# Reading a nanobody interface, one side chain at a time

The target, a DUF3263 domain-containing protein from Rhodococcus: MMYSDDDAMLEFAKQWYPYGGGDDSDIFVEFGLPASAYFRRLAKLVEGSRGRRLSPEQIQGIRTVVRFRLARRQTAA

The starting nanobody, numbered sequentially along its chain: EVQLVESGGGLVQAGGSLRLSCAASGSIFGIFSSRWYRQAPGKQRELVASIGRNGNTLYVDSVKGRFTISRDNAENTLYLQMNSLKPEDTAVYYCWDMYLRMRNGNYWGQGTQVTVSS

The predicted pose of the binder on its target:
């Protein structure tokens, strides 16, 4: 296995946090998850041991996008 | 740097079949999603099919039931099986991969031409 699911989720977040965190369809294709589930898991990953590999800028950027994407939950069907 | 090379295109009569291949020069498939796009003359490049790291597939409505995307990670190859071809499928077909996009930026190869005669 080149990447665990958790590692892949963080790598995806590193690329896409400056652009809103990734489209719902890309997240489904990549991870088999609705966007809310992906961002809930990402929130845990960024705060855990795997998050220690991220720069402070990346951590803050990912936290910001997680907050926005989870707040939009009331607008997603 | 890993490159993607499309092949398998050609001229085929309507109702015929083609199998496109996309060879990667390194072990990159299966990490993230891989996709096929196509571009007809005078049109924008459009998604045709995708396959995710978990094997989930997505097809645009116009090709559902006729095209099948598959991936052989051990052989570093992405495939598109195209059956019941129509003249509307005439385009240059491009493979694409999310892992490469994330590492190397978004780039397109030369593609492979598919021409479907009526």
């Amino acid at each position: 296995m080149m990447y665990s699911d958790d590692d892949a989720m963080l790598e995806f977040a590193k690329q896409w946090y400056p652009y809103g965190g990734g489209d719902d369809s890309d997240i489904f294709v990549e991870f088999g998850l609705p966007a809310s589930a992906y961002f809930r898991r990402l929130a845990k990953l960024v705060e855990g041991s795997r998050g220690r590999r991220l720069s402070p800028e990346q951590i803050q950027g990912i936290r910001t996008v997680v907050r926005f994407r989870l707040a939009r939950r009331q607008t997603a069907a | 740097e890993v490159q993607l090379v499309e092949s398998g295109g050609g001229l085929v009569q309507a109702g015929g079949s083609l199998r496109l291949s996309c060879a990667a020069s390194g072990s990159i498939f299966g990490i993230f999603s891989s996709r096929w796009y196509r571009q007809a003359p005078g049109k924008q490049r459009e998604l045709v099919a995708s396959i995710g790291r978990n094997g989930n597939t997505l097809y645009v409505d116009s090709v559902k039931g006729r095209f099948t995307i598959s991936r052989d990670n051990a052989e570093n190859t992405l495939y598109l099986q195209m059956n019941s071809l129509k003249p509307e499928d005439t385009a240059v077909y491009y493979c694409w991969d999310m892992y490469l996009r994330m590492r190397n930026g978004n780039y397109w190869g030369q593609g492979t031409q598919v021409t479907v005669s009526s």

The site includes the target's N-terminal loop around Tyr3, a helix running through Asp5, Ala8, Phe12, Gln15 and Trp16, and another carrying Asp26, Val29 and Glu30. It mixes hydrophobic surface with negative charge, and all three of the nanobody's CDR loops reach it.

Every structure and binding outcome here is a computed prediction, not an experimental finding. Edits always refer to the binder.

## Across the target's helices

What happens with R35Y in CDR1 and S50I in CDR2?

Result: The variant comes out behind the starting design in the prediction and is dropped. Binder Arg35 forms a salt bridge with target Asp26, while binder Ser50 only grazes target Val29. After the edits, no reliable binding arrangement emerges. Lost charge pairing is a plausible cause, as is crowding by isoleucine.

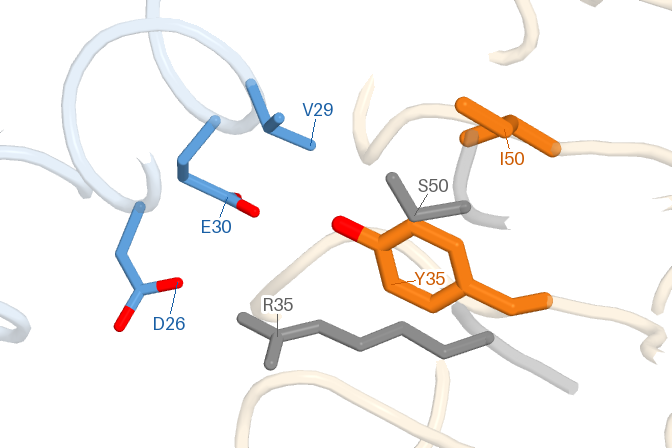
R35Y and S50I near target Asp26, Val29 and Glu30, with old side chains in gray, new ones in orange and target residues in blue. These views use one predicted model apiece and draw its polar contacts as dashes; the discussion ignores those that don't recur across predictions.

How does the design fare with F32Y in CDR1 and Y99F in CDR3?

Result: It comes out far ahead in the prediction, and both edits are kept. Binder Tyr32 rests against target Tyr3, Ala8, Phe12 and Glu30, just as phenylalanine does, but adds hydrogen bonds to the backbone of Ala8 and Phe12. Binder position 99 brushes target Tyr3 with either ring. A hydroxyl anchoring an already seated ring is an appealing explanation, though either edit could contribute.

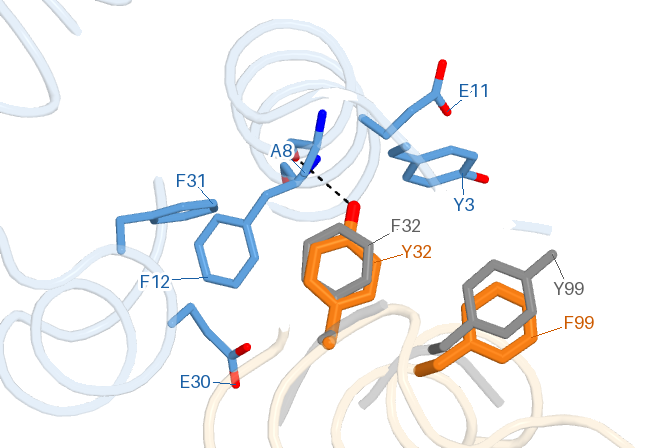
F32Y and Y99F with target Tyr3, Ala8, Glu11, Phe12, Glu30 and Phe31.

## The target's N-terminal end

What about R53F in CDR2 together with F99E?

Result: The prediction puts this variant far behind the best design so far. Binder Arg53 pairs with target Asp5, hydrogen-bonds to the Tyr3 backbone and lies against Ala8. Phenylalanine can supply neither polar interaction, and glutamate at binder position 99 brings negative charge toward an acidic site. Either could explain why the model cannot place the variant with confidence.

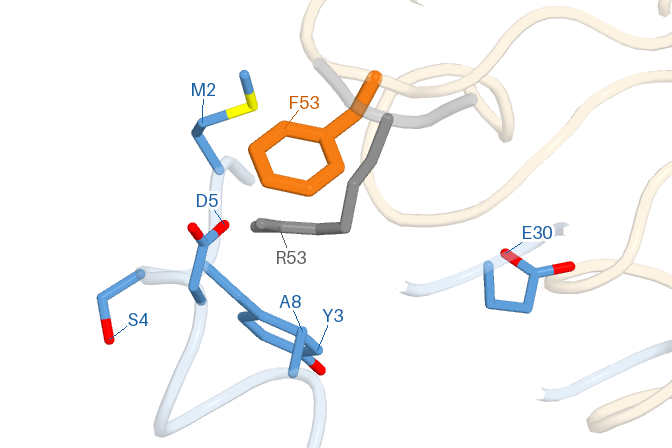
R53F, laid onto the earlier design's pose, with target Met2, Tyr3, Ser4, Asp5, Ala8 and Glu30.

What follows from N54S in CDR2 and F99W?

Result: This pair comes out far behind in the prediction, with no dependable complex. Before the edits, binder Asn54 only skims target Asp5, and binder Phe99 only skims target Tyr3. Such light contacts do not explain the loss, though tryptophan may be too bulky for its surroundings.

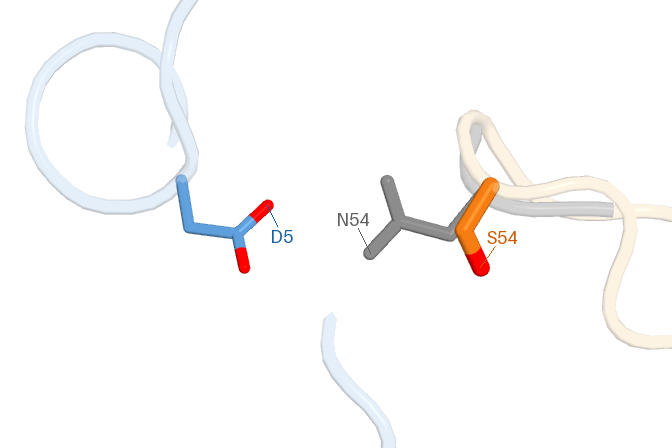
N54S, laid onto the earlier design's pose, beside target Asp5.

What does I31P do in CDR1?

Result: The variant comes out ahead in the prediction and becomes the best design so far. Binder Pro31 leans on target Tyr3, as isoleucine does before it, so no new partner explains the gain. Proline restricts the backbone and may hold the loop in a suitable shape, while its ring offers a good surface for an aromatic neighbor.

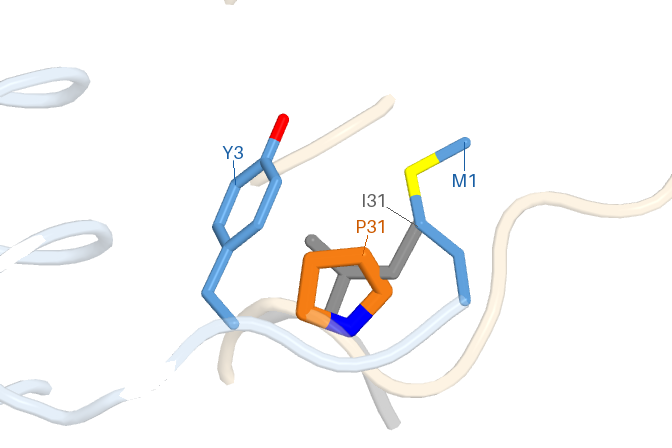
I31P beside target Met1 and Tyr3.

What if the only edit is R53N?

Result: In the prediction it lands far behind, and its placement becomes uncertain. Binder Arg53 here hydrogen-bonds to the backbone of target Tyr3 and Ser4, rests against Tyr3 and Ala8, and bridges to Asp5. Asparagine can donate hydrogen bonds but is short and neutral. Like the phenylalanine variant, this suggests that the position needs reach and positive charge.

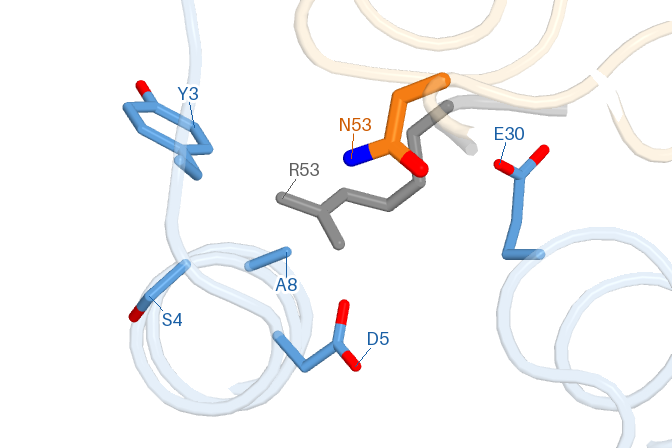
R53N, laid onto the earlier design's pose, with target Tyr3, Ser4, Asp5, Ala8 and Glu30.

## The CDR1 and CDR3 loops

How do F29L in CDR1 and M98R in CDR3 play out?

Result: Together they come out far behind in the prediction, without a convincing bound structure. Binder Phe29 has no lasting contact with the target, whereas binder Met98 nestles against target Phe12, Asp26 and Glu30. Those acids might seem to invite arginine, but a charged group could sit poorly in this partly hydrophobic spot. Leu29 may also disturb its own loop.

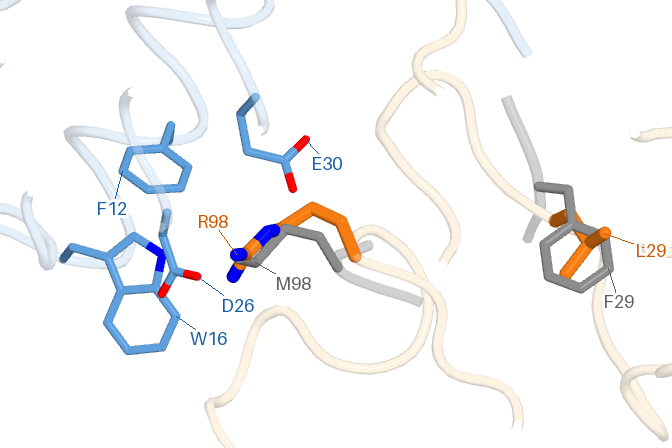
M98R and F29L, laid onto the earlier design's pose, with target Phe12, Trp16, Asp26 and Glu30.

What happens when F99Y restores the original residue?

Result: The variant falls far behind in the prediction, and the model no longer settles on a binding mode. Binder Phe99 makes only glancing contact with target Met1 and Tyr3, which leaves the effect unexplained. The starting design does dock with tyrosine here, so the cost may depend on context. Still, this isolated edit suggests that Y99F contributed to the earlier gain.

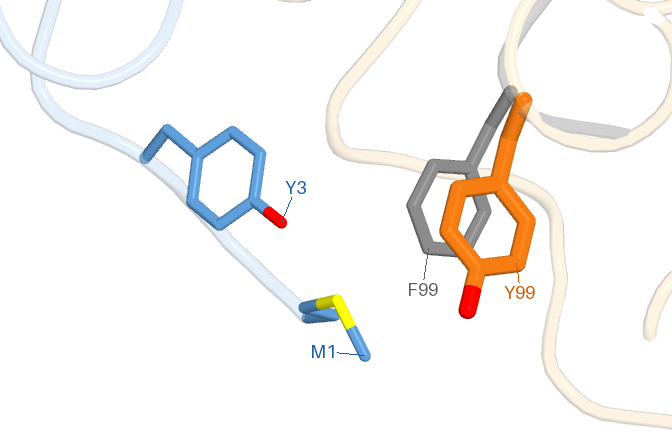
F99Y, laid onto the earlier design's pose, near target Met1 and Tyr3.

And F29S combined with P31I?

Result: The prediction leaves this variant far behind. Binder Ser29 makes no steady target contact, and binder Ile31 still meets target Tyr3. Elsewhere, binder Tyr32 loses its contact with Tyr3, while binder Arg101 gains a salt bridge to target Asp26. The drop is larger than the earlier gain from proline, hinting that Phe29 supports CDR1 from within.

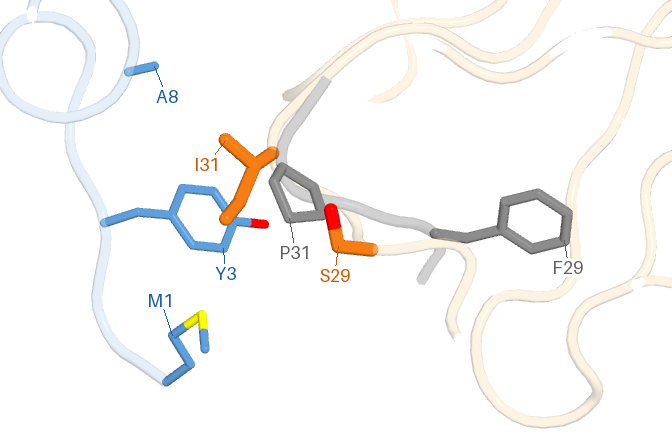
P31I and F29S with target Met1, Tyr3 and Ala8.

What does G30T do in the same loop?

Result: It comes out far behind in the prediction, with no trustworthy placement. Binder Gly30 merely brushes target Met1, so there is little contact to lose. Glycine permits backbone angles that branched threonine resists, and the loop may depend on that freedom.

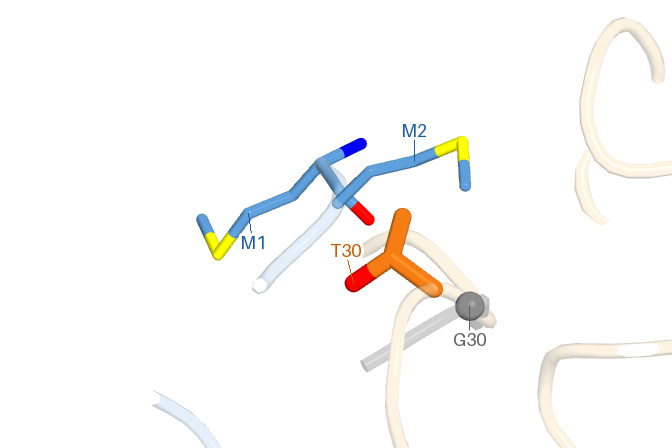
G30T, laid onto the earlier design's pose, near target Met1 and Met2.

## Around target Val29 and Glu30

How does CDR2 respond to S50A and G52P?

Result: This variant comes out ahead in the prediction, and both edits carry forward. Binder Ala50 grazes target Val29, as serine does. Binder Pro52 lightly meets target Val29 and Glu30, where glycine has no steady contact. Small nonpolar groups may suit the valine, and proline may stiffen the loop, but their contributions cannot be separated.

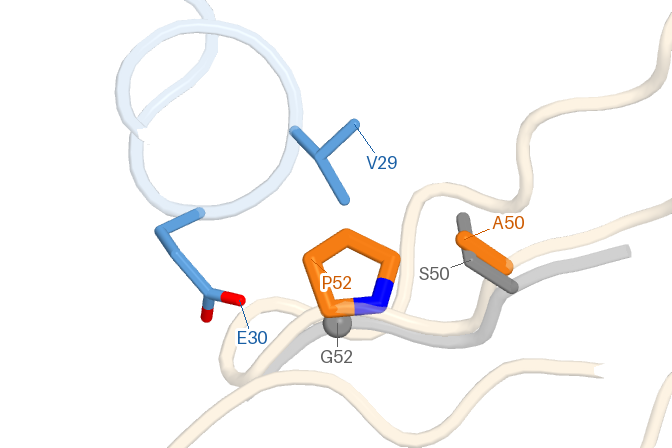
S50A and G52P beside target Val29 and Glu30.

What comes of S33K in CDR1 with M98H?

Result: The pair comes out far behind in the prediction and yields no reliable complex. Binder Ser33 hydrogen-bonds to target Glu30 through both backbone and side chain. Lysine offers a complementary charge but may be too long for so close an approach. Histidine, meanwhile, puts a rigid, polar ring where binder Met98 fits against target Phe12, Asp26 and Glu30.

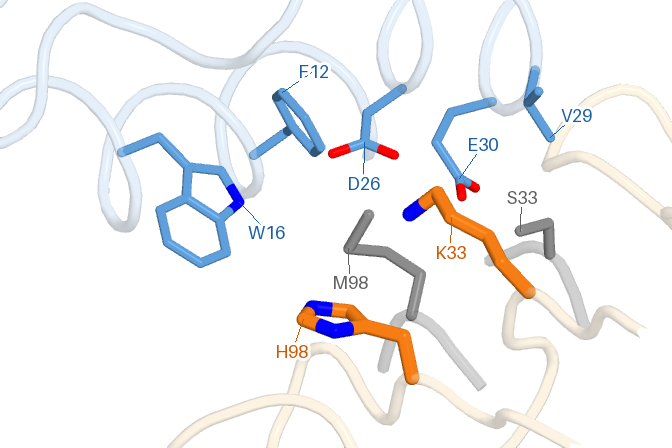
M98H and S33K, laid onto the earlier design's pose, with target Phe12, Trp16, Asp26, Val29 and Glu30.

## The aromatic patch and the rim

What happens with M98F and R101A, both in CDR3?

Result: Far behind is where the prediction puts them, and the binding arrangement is uncertain. Phenylalanine keeps binder position 98 hydrophobic but may lack methionine's ability to bend around target Phe12. Alanine removes the long side chain that binder Arg101 lays against target Trp16. Either change could be responsible.

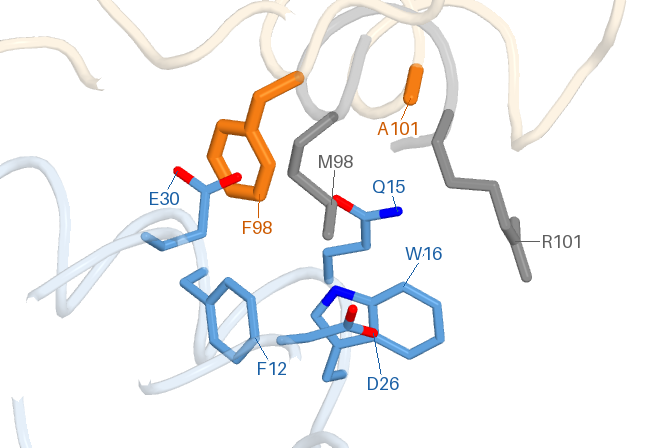
M98F and R101A with target Phe12, Gln15, Trp16, Asp26 and Glu30.

How about Y32F with M102L in CDR3?

Result: This variant comes out far behind in the prediction. Binder Phe32 still touches target Tyr3, Ala8 and Glu30, but loses its contact with Phe12 and the hydrogen bonds to the helix backbone. Binder Leu102 keeps methionine's contacts with target Phe12, Gln15 and Trp16, but not the backbone hydrogen bond to Gln15. Binder Arg53 also stops resting against Tyr3. The polar anchors appear to matter, although neither edit is tested alone.

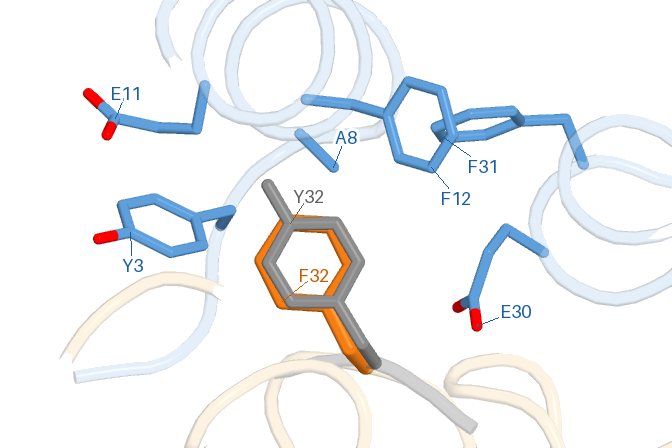
Y32F with target Tyr3, Ala8, Glu11, Phe12, Glu30 and Phe31.

What do P52V and M98K do together?

Result: They come out far behind in the prediction, with no clear docking position. Valine replaces binder Pro52, which lightly touches target Val29 and Glu30, and may loosen the loop. Lysine resembles binder Met98 in shape but brings a charge beside target Phe12. Every replacement for Met98 accompanies a large loss, though always alongside another edit.

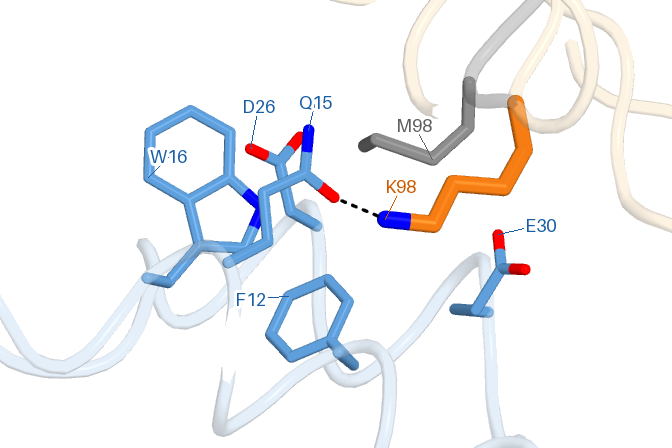
M98K with target Phe12, Gln15, Trp16, Asp26 and Glu30.

What is the effect of G30A with L58F in CDR2?

Result: The prediction places this variant far behind the best design so far. Binder position 30 has no steady target contact before or after. Binder Leu58 sits against target Val29, whereas Phe58 meets target Phe28 instead, and binder Arg53 loses contact with target Ala8. The larger ring may shift the fit, or alanine may strain CDR1, as threonine might.

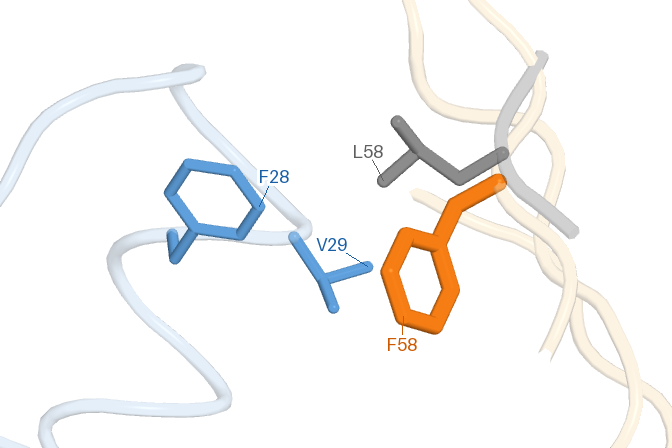
L58F with target Phe28 and Val29.

## The complete interface

The overall best design carries I31P, F32Y, S50A, G52P and Y99F. It comes out far ahead of the start in the prediction, with a confidently modelled interface.

Its sequence: EVQLVESGGGLVQAGGSLRLSCAASGSIFGPYSSRWYRQAPGKQRELVAAIPRNGNTLYVDSVKGRFTISRDNAENTLYLQMNSLKPEDTAVYYCWDMFLRMRNGNYWGQGTQVTVSS

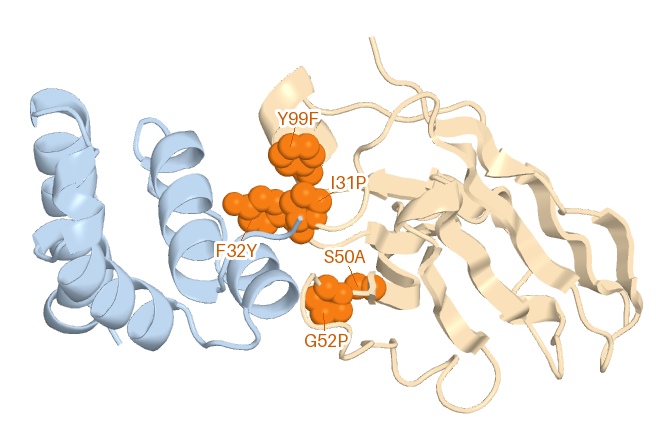
The whole final complex, with the target in pale blue, the binder in pale orange and side chains that differ from the start as orange spheres.

Against this target, the predictions favor a tyrosine at binder position 32 that combines ring contact with hydrogen bonds to the helix backbone. They favor long, positive side chains facing the acids: binder Arg53 at target Asp5, and binder Arg35 at target Asp26 and Glu30. Little Ser33 supplies close hydrogen bonding to that same glutamate.

For the hydrophobic surface, the favored binder residues are flexible Met98 and Met102 around target Phe12, Arg101 along target Trp16, and Leu58 against target Val29. Binder Pro31, Phe99 and the Ala50 and Pro52 pair are also preferred, perhaps partly for loop shape.

The predictions argue against removing the salt-bridging arginines, putting charge or rings at binder position 98, or adding bulk at 33, 50 and 58, though much of that evidence comes from paired edits. They also favor leaving binder Phe29, Gly30 and Phe99 in place: having little contact with the target does not make a residue free to change.